A glutamate, set on a helix between two leucines, marks the site that a nanobody occupies here on a DUF3848 domain-containing protein from Flavonifractor. All structures and effects on binding below are computed predictions, not measurements.

Target sequence: MRYLEQFFYGNMDPQARESIHPEAMRKVQRTLSDLEKWLLEQLEEPQRDRFLAYTDAWSELNARCDLDSFVCGFRMGARLILDTFMTEEE

Starting nanobody: QVQLQESGGGLVQAGESLRLSCAASGGIFSIKSIGWFRQAPGKEREFVASISSDSDITYAMDFVKGRFTISRDNSKNTLYLQMNSLKPEDTAVYYCAASNRRRLRLKPDTVDYWGQGTQVTVSS

Modelled complex:
Amino acid sequence: MRYLEQFFYGNMDPQARESIHPEAMRKVQRTLSDLEKWLLEQLEEPQRDRFLAYTDAWSELNARCDLDSFVCGFRMGARLILDTFMTEEE
Amino acid sequence: QVQLQESGGGLVQAGESLRLSCAASGGIFSIKSIGWFRQAPGKEREFVASISSDSDITYAMDFVKGRFTISRDNSKNTLYLQMNSLKPEDTAVYYCAASNRRRLRLKPDTVDYWGQGTQVTVSS
């Protein structure tokens, strides 16, 4: 019931979660940001504009995949719980 | 539900400094990039500077390079813009801007959350 109380009071944020491998995730994120900064500083137009369009599309894909993976994982977990605890009576 | 609130704007003389603050609240864990835009009268909003969610990597446009410094206090969810050596052409409404996407150079159409803006006026 503490879970339901947290939900009732709006104290659940599904995006406030730690990665399974947070150190590895942070390392990759820093590498991407460092390379992005370097490319933004080296490129000239029109190549820089093309690079920005690429990062826009990549960012959009990442956001959509993150949501999709969350929803699919949540649904799978829910089905596993139901199958485990909702035994058919015969 | 991300909310951004700017403060620190005002009227100053050319050559003086201001520090703008942007407090973030709500669903802040969705924010991957945060930064500043400005809009002078009769002009479009233009990107000024940003900082990534890892807090070490900043990017600033050439027109403010060496004069403006962007920083962040993650413990207070607050973004700062230290503006030094202000010029009359820096007069604008300054907007805090955040994106759910990880990017160093933001565009107005990729910003997911805008603040209300704070006026900075630099007199000659």
């Amino acid at each position: 019931m503490r879970y339901l109380e947290q939900f009732f009071y709006g104290n659940m944020d599904p995006q406030a979660r730690e990665s399974i491998h947070p150190e590895a995730m942070r390392k990759v994120q820093r590498t991407l940001s460092d390379l992005e900064k370097w490319l933004l500083e080296q490129l000239e137009e029109p190549q820089r504009d093309r690079f920005l369009a690429y990062t826009d599309a990549w960012s959009e894909l990442n956001a959509r995949c993150d949501l999709d993976s969350f929803v699919c994982g949540f649904r799978m977990g829910a089905r596993l719980i139901l199958d485990t605890f909702m035994t058919e009576e015969e | 539900q991300v909310q951004l609130q700017e403060s620190g704007g005002g009227l100053v003389q050319a050559g003086e400094s201001l520090r703008l603050s942007c407090a973030a609240s709500g669903g802040i864990f969705s924010i991957k990039s945060i930064g500043w835009f400005r809009q002078a009268p009769g002009k479009e909003r233009e990107f000024v500077a940003s900082i990534s969610s890892d807090s070490d990597i900043t990017y600033a446009m050439d027109f403010v390079k060496g004069r403006f410094t962007i920083s962040r206090d993650n413990s207070k969810n607050t973004l700062y813009l230290q503006m030094n050596s202000l010029k009359p052409e820096d007069t604008a409404v300054y907007y805090c801007a955040a994106s759910n996407r990880r990017r160093l150079r933001l565009k107005p159409d990729t910003v997911d959350y805008w603040g209300q803006g704070t006026q900075v006026t630099v007199s000659s």

Numbering is sequential along each chain, not an antibody scheme. Replaced residues are always the binder's, and the partners they touch are the target's. Each candidate is built on the best design so far, initially the starting nanobody.

The first candidate changes isoleucine 57 to serine in CDR2 and arginine 102 to tyrosine in CDR3. The isoleucine rests against Ser33 and Lys37, the arginine against Gln29. The pair barely moves predicted binding and is not kept. The serine exchanges Lys37 for a hydrogen bond to Asp34, while the tyrosine still meets Gln29, suggesting an even trade.

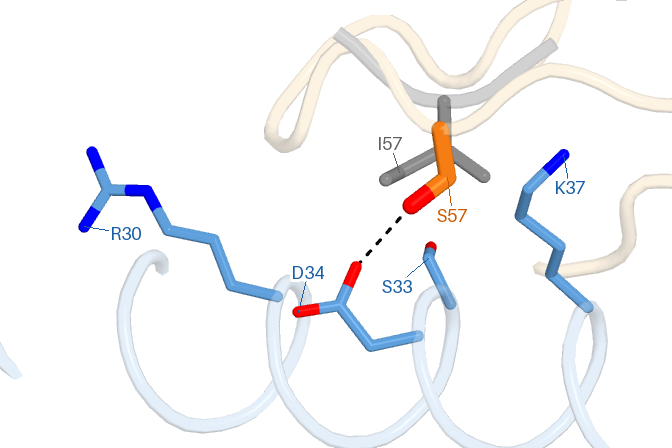
Isoleucine 57 to serine near target Ser33, Asp34 and Lys37, with the old side chain gray, the new one orange and target residues blue. Each close-up shows one of several predicted models, with close polar atoms joined by dashes; the text goes by what most predictions agree on, which may be fewer bonds.

Isoleucine 57 to serine is next paired with serine 55 to threonine, at a CDR2 position lacking a steady partner. For this variant, predicted affinity improves, and both replacements are carried forward. The binder repositions, with the threonine against Gln29 and Ser33, the new serine hydrogen-bonded to Ser33, and framework Asp62 forming a salt bridge with target Arg48. Small hydroxyl-bearing residues may suit this polar helix face, although neither replacement is tested alone.

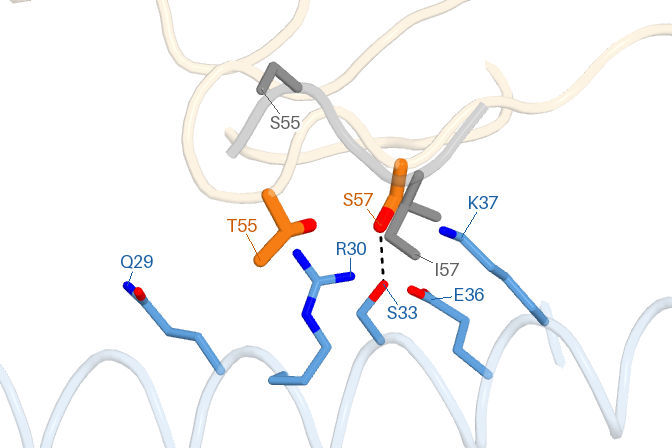
Serine 55 to threonine and isoleucine 57 to serine near target Gln29 and Ser33, with the old binder laid onto the new pose.

In CDR3, leucine 104 to glutamine accompanies arginine 105 to glycine. The leucine touches Glu36, while the arginine pairs with Asp49 and lies against Leu52. After these replacements, predicted affinity is far lower, and they are dropped. No reliable arrangement of the complex emerges, perhaps because a hydrophobic contact and a salt bridge disappear together.

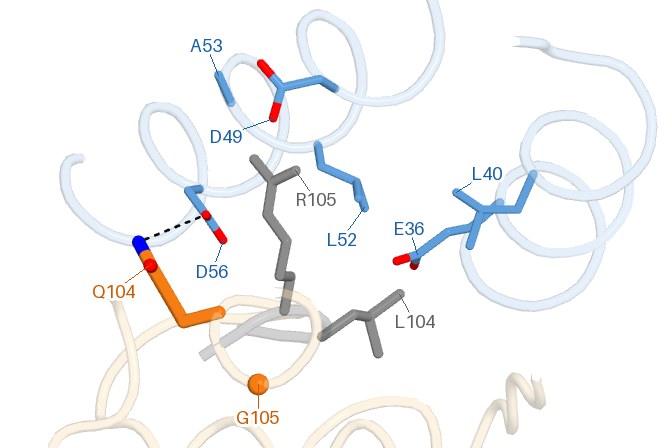
Leucine 104 to glutamine and arginine 105 to glycine near target Glu36, Asp49 and Leu52.

Arginine 103 to glycine alters a residue that forms a salt bridge with Glu60. Relative to the best design so far, it weakens the predicted association and is discarded. The glycine only grazes Glu36, the binder moves, and its Asp62 and Arg102 lose their salt bridges. A side chain reaching this acidic patch probably helps position the loop.

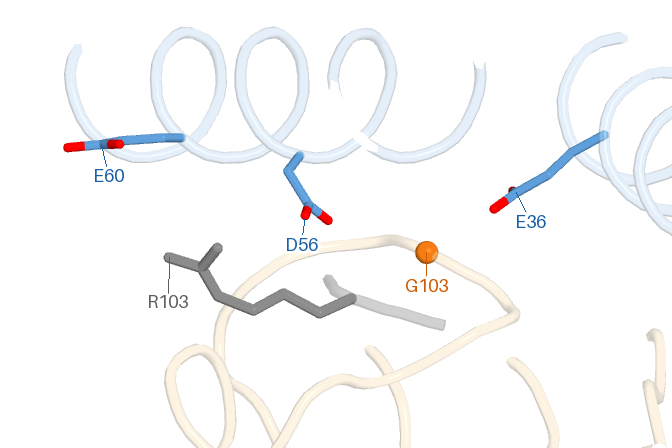
Arginine 103 to glycine near target Glu36, Asp56 and Glu60.

Leucine 104 to isoleucine rearranges the side chain lying against Glu36. Swapped into the best design so far, it boosts predicted binding and is retained. The isoleucine also reaches the target's Leu40, Leu52 and Thr55, while the binder's own Thr55 gains hydrogen bonds to Arg30 and Ser33. With size and hydrophobicity essentially unchanged, a better fit between the helices is the likely explanation.

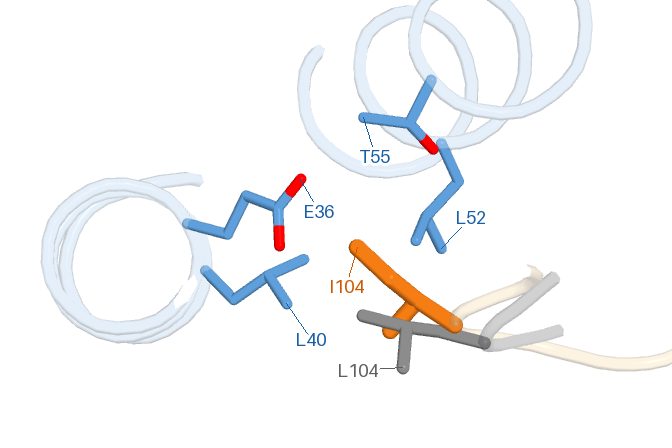
Leucine 104 to isoleucine among target Glu36, Leu40, Leu52 and Thr55.

In CDR1, phenylalanine 29 to asparagine joins serine 30 to asparagine. The ring lies along Asp13, Gln15 and Ala16 of a target loop, and the serine brushes Gln15. The predicted effect on binding is neutral, so neither is adopted. The asparagines hydrogen-bond to Asp13 and Gln15, apparently compensating for the lost packing.

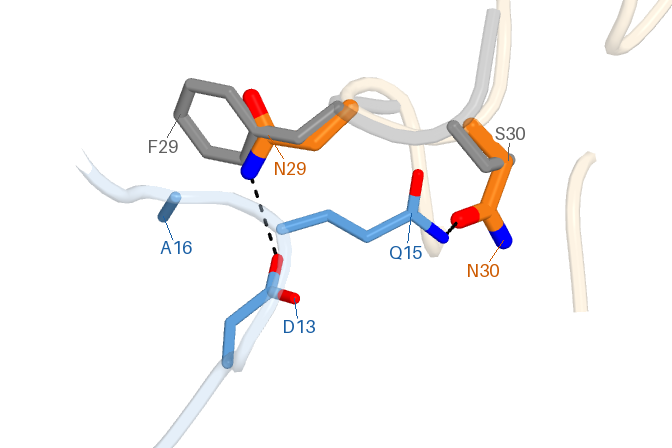
Phenylalanine 29 and serine 30, each to asparagine, beside target Asp13, Gln15 and Ala16.

Arginine 101 to valine comes with isoleucine 104 to valine. The arginine pairs with Glu60 and touches Ala63, and the isoleucine occupies the pocket by Glu36. Predicted binding hardly moves, and the design stays as it is. Binder Val101 meets Ser59 and Ala63, while Val104 keeps Glu36 and Leu52. This salt bridge seems dispensable, and a smaller branched hydrophobe tolerable in the pocket.

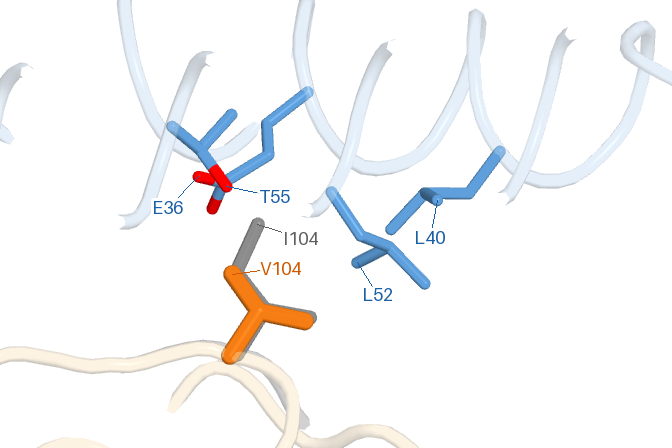
Isoleucine 104 to valine among target Glu36, Leu40, Leu52 and Thr55.

Another candidate combines aspartate 54 to glutamine, threonine 55 to asparagine, arginine 101 to glutamate and isoleucine 104 to lysine. The original residues touch Gln29, the helix from Gln29 to Ser33, Glu60 and the pocket, respectively. For this variant, predicted affinity declines sharply, and it is set aside. The lysine pairs with Glu36, but the binder shifts and its residues 29, 55 and 101 disengage. Placing charge in a hydrophobic pocket and an acid near Glu60 could both contribute.

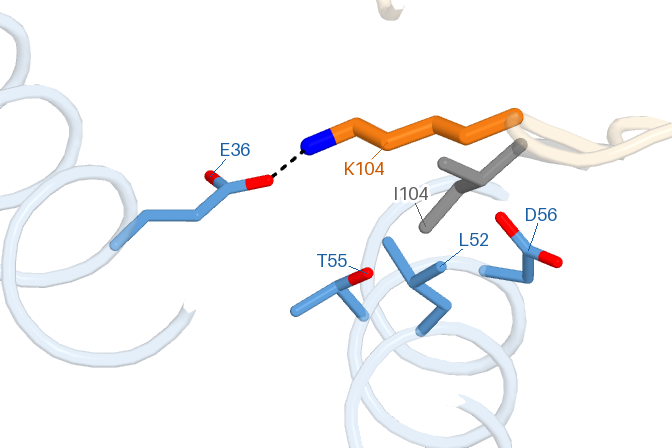
Isoleucine 104 to lysine near target Glu36, Leu52 and Asp56, with the old binder laid onto the new pose.

Threonine 55 to glycine and serine 57 to leucine, both at residues hydrogen-bonded to Ser33, accompany arginine 101 to leucine by Glu60 and isoleucine 104 to tryptophan in the pocket. After these replacements, predicted affinity is lower, and none is kept. The tryptophan retains the pocket contacts and hydrogen-bonds to Glu36, and the leucines touch Ser33 and Glu60, but the glycine finds no partner. Lost CDR2 hydrogen bonds may outweigh the added bulk.

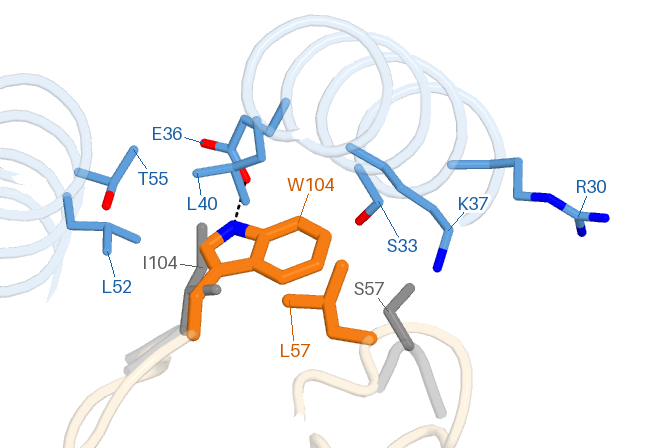
Isoleucine 104 to tryptophan and serine 57 to leucine near target Ser33, Glu36, Leu40 and Leu52.

Arginine 103 to lysine preserves the charge of a residue now bridging Asp56 and Glu60. Relative to the best design so far, it weakens the predicted association and is not adopted. The lysine pairs only with Asp56, and the binder shifts, breaking its CDR2 hydrogen bonds to Ser33. Side-chain geometry seems to matter beyond charge alone.

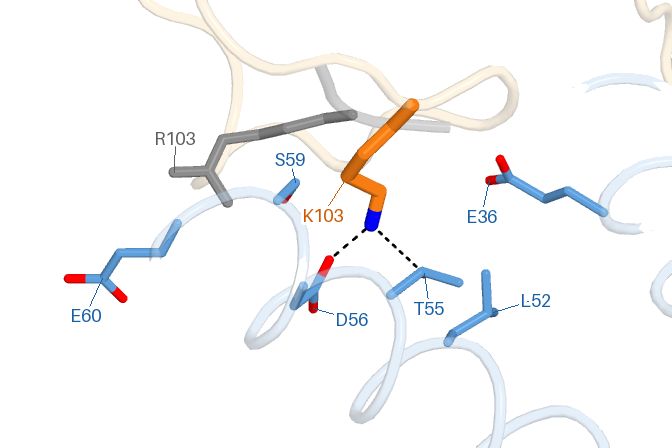
Arginine 103 to lysine near target Asp56, Ser59 and Glu60.

Arginine 101 to tyrosine is combined with arginine 102 to tyrosine. The former pairs with Glu60, while the latter now pairs with Glu36 and hydrogen-bonds to Ser33 and Ser59. Swapped in, the tyrosines impair predicted binding and are dropped. Both stay in contact, but neither can form a salt bridge. Binder Arg102 may matter more here than at the start, when it only touched Gln29.

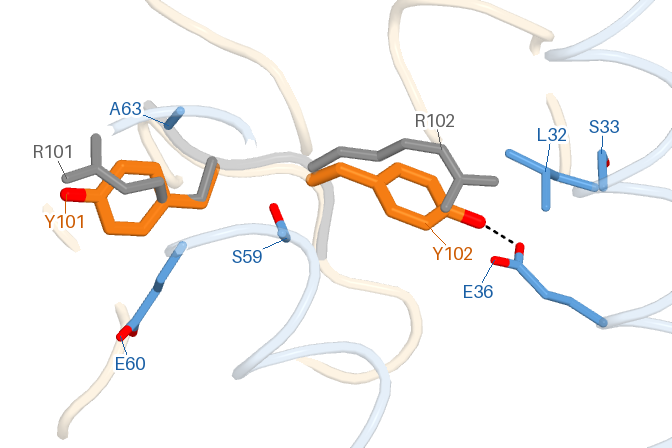
Arginines 101 and 102, each to tyrosine, near target Ser33, Glu36, Ser59 and Glu60.

Serine 52 to isoleucine and asparagine 100 to glycine, at positions without steady partners, join arginine 101 to isoleucine and arginine 103 to histidine, both paired with Glu60 and the latter also with Asp56. The predicted effect on binding is an improvement, and all are carried forward. Binder Ile101 lies against Ser59 and Glu60, His103 hydrogen-bonds to Asp56, and Arg102 gains target Leu32. Residues 52 and 100 still make no steady contact but could reshape their loops. Close fit may substitute for charge, though no single replacement can be credited.

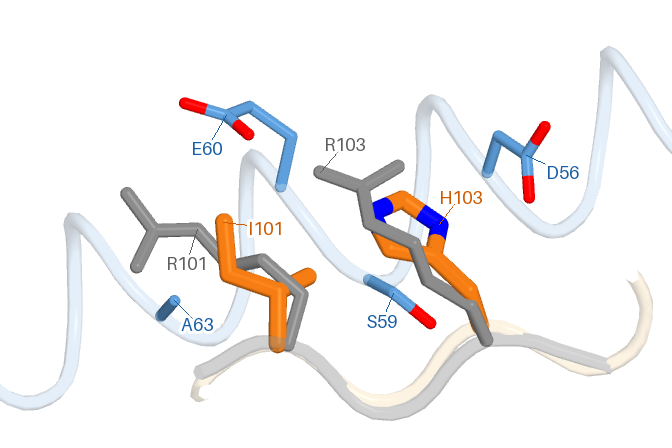
Arginine 101 to isoleucine and arginine 103 to histidine near target Asp56, Ser59 and Glu60.

Phenylalanine 29 to leucine concerns a residue that now touches only Ala16. It leaves predicted binding about the same and is not kept. The leucine makes the same contact, so the ring appears unnecessary.

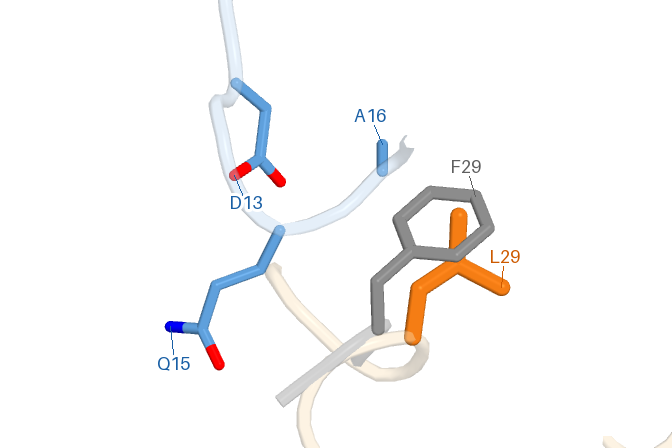
Phenylalanine 29 to leucine beside target Asp13, Gln15 and Ala16.

Lysine 32 to leucine, at a CDR1 residue skimming Gln15, accompanies isoleucine 104 to lysine in the pocket. For this variant, predicted affinity falls steeply, and it is discarded. The complex cannot be modelled with confidence. Charge among the target's leucines is again a suspect, although the CDR1 replacement may share responsibility.

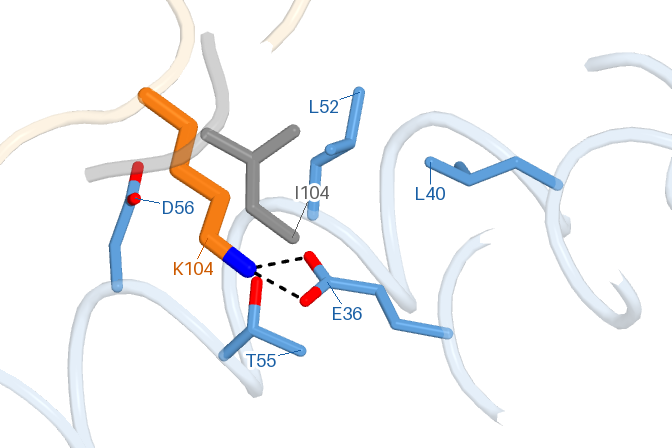
Isoleucine 104 to lysine among target Glu36, Leu40, Leu52 and Asp56.

The next candidate carries lysine 32 to threonine near Gln15, isoleucine 101 to asparagine by Ser59 and Glu60, arginine 102 to isoleucine at the Glu36 salt bridge, and isoleucine 104 to serine in the pocket. After these replacements, predicted affinity is much lower, and none is retained. The binder's placement becomes uncertain, plausibly because the salt bridge and pocket filling are removed together.

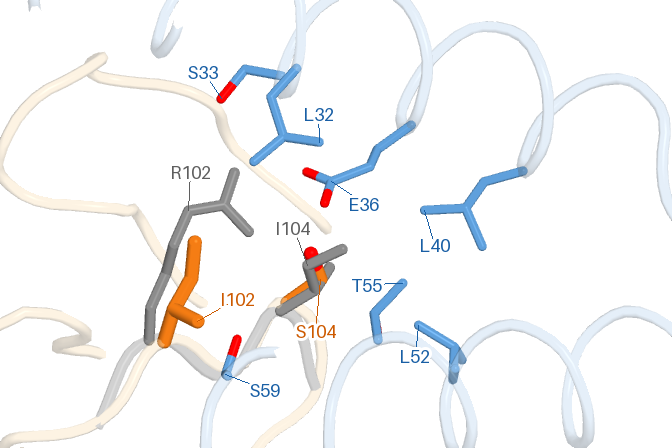
Arginine 102 to isoleucine and isoleucine 104 to serine near target Glu36, Leu40 and Leu52, with the variant laid onto the earlier design's pose.

Aspartate 54 to phenylalanine alters a CDR2 residue hydrogen-bonded to Gln29. Relative to the best design so far, it scarcely changes the predicted association, and the aspartate stays. The ring spreads over Met25, Arg26 and Gln29, seemingly offsetting the lost hydrogen bond.

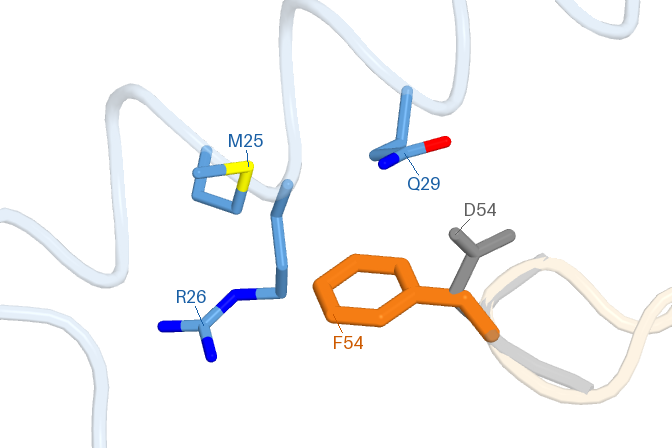
Aspartate 54 to phenylalanine beside target Met25, Arg26 and Gln29.

Lysine 32 to asparagine, arginine 102 to phenylalanine, isoleucine 104 to leucine and aspartate 109 to glutamate come together. The lysine brushes Gln15, the arginine and isoleucine engage Glu36 and its surroundings, and the aspartate has no steady partner. Swapped in, they severely impair predicted binding and are dropped. No dependable complex is modelled. Since earlier designs accommodate leucine at 104, losing the binder's Arg102 or Lys32 is the likelier cause.

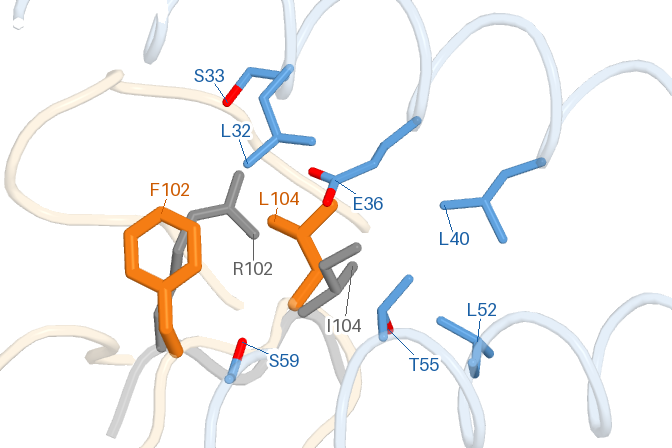
Arginine 102 to phenylalanine and isoleucine 104 to leucine near target Glu36, Leu40 and Leu52, with the variant laid onto the earlier design's pose.

Isoleucine 28 to threonine, at a position without steady contact, joins serine 57 to valine, isoleucine 101 to leucine and histidine 103 to arginine, whose original residues respectively graze Ser33, rest against Ser59 and Glu60, and hydrogen-bond to Asp56. The predicted effect on binding is a reduction, so none is adopted. The arginine restores salt bridges to Asp56 and Glu60, and the valine reaches Lys37, while binder Thr58 loses its backbone hydrogen bond to that lysine. These contacts do not clearly explain the decline.

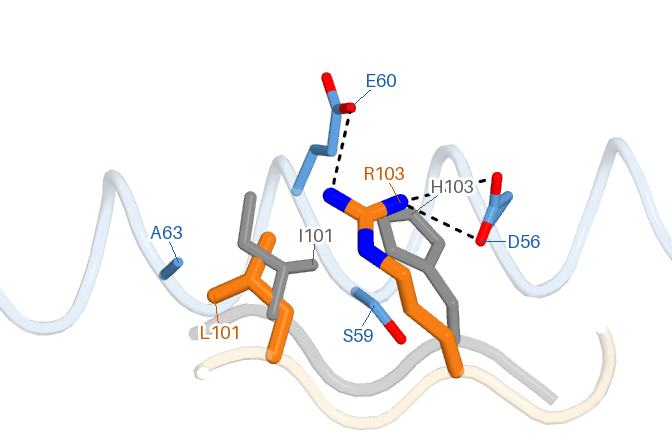
Isoleucine 101 to leucine and histidine 103 to arginine near target Asp56, Glu60 and Ala63.

Glycine 27 to aspartate, phenylalanine 29 to histidine, aspartate 54 to asparagine and isoleucine 104 to threonine alter residues that respectively skim Asp13, touch Ala16, hydrogen-bond to Gln29 and fill the pocket. The combination greatly impairs predicted binding and is not kept. The histidine still meets Ala16, but the asparagine and threonine make only glancing contacts, and binder Arg105 loses Asp49 and sits near the like-charged target Arg48. A polar residue in the pocket may loosen CDR3, though it is not tested alone.

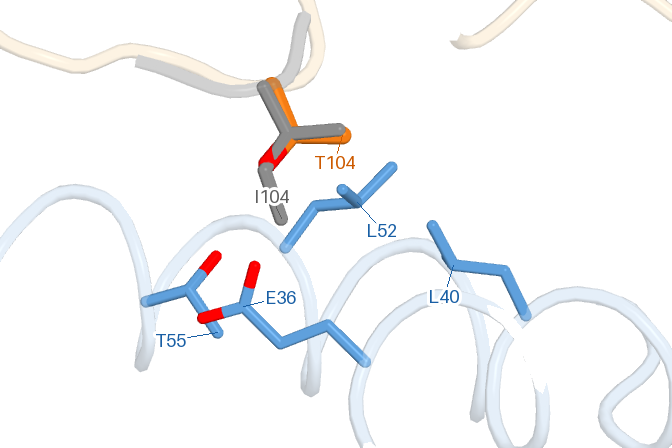
Isoleucine 104 to threonine among target Glu36, Leu40, Leu52 and Thr55.

The best design overall carries Ile52, Thr55, Ser57, Gly100, Ile101, His103 and Ile104. Its interface is confidently modelled, and its predicted binding is far better than that of the starting nanobody.

Final nanobody: QVQLQESGGGLVQAGESLRLSCAASGGIFSIKSIGWFRQAPGKEREFVASIISDTDSTYAMDFVKGRFTISRDNSKNTLYLQMNSLKPEDTAVYYCAASGIRHIRLKPDTVDYWGQGTQVTVSS

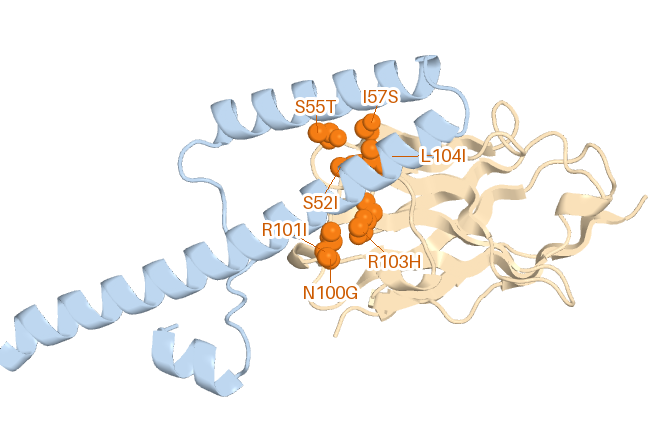
The whole final complex, with the target pale blue, the binder pale orange and side chains that differ from the start as orange spheres.

Against this target, the predictions favor a branched hydrophobe at binder position 104, preferably isoleucine, in the pocket formed by the target's Glu36, Leu40, Leu52 and Thr55. Around it they favor arginines at 102 and 105, paired with target Glu36 and Asp49. The target's Asp56 and Glu60 do not demand positive charge, since the best design meets them with histidine at 103 and isoleucine at 101. In CDR2, threonine at 55, hydrogen-bonded to target Arg30 and Ser33, is favored alongside serine at 57. The binder's Thr58 backbone, Tyr59 and Asp62 extend the interface to the target's Lys37, Leu40 and Arg48, while binder positions 29 and 54 tolerate varied chemistry. The predictions argue against glycine or lysine at 103. They also disfavor polar or charged residues at 104, and losing Arg102, Arg105 or Lys32 from the binder, although these were only tested alongside other replacements.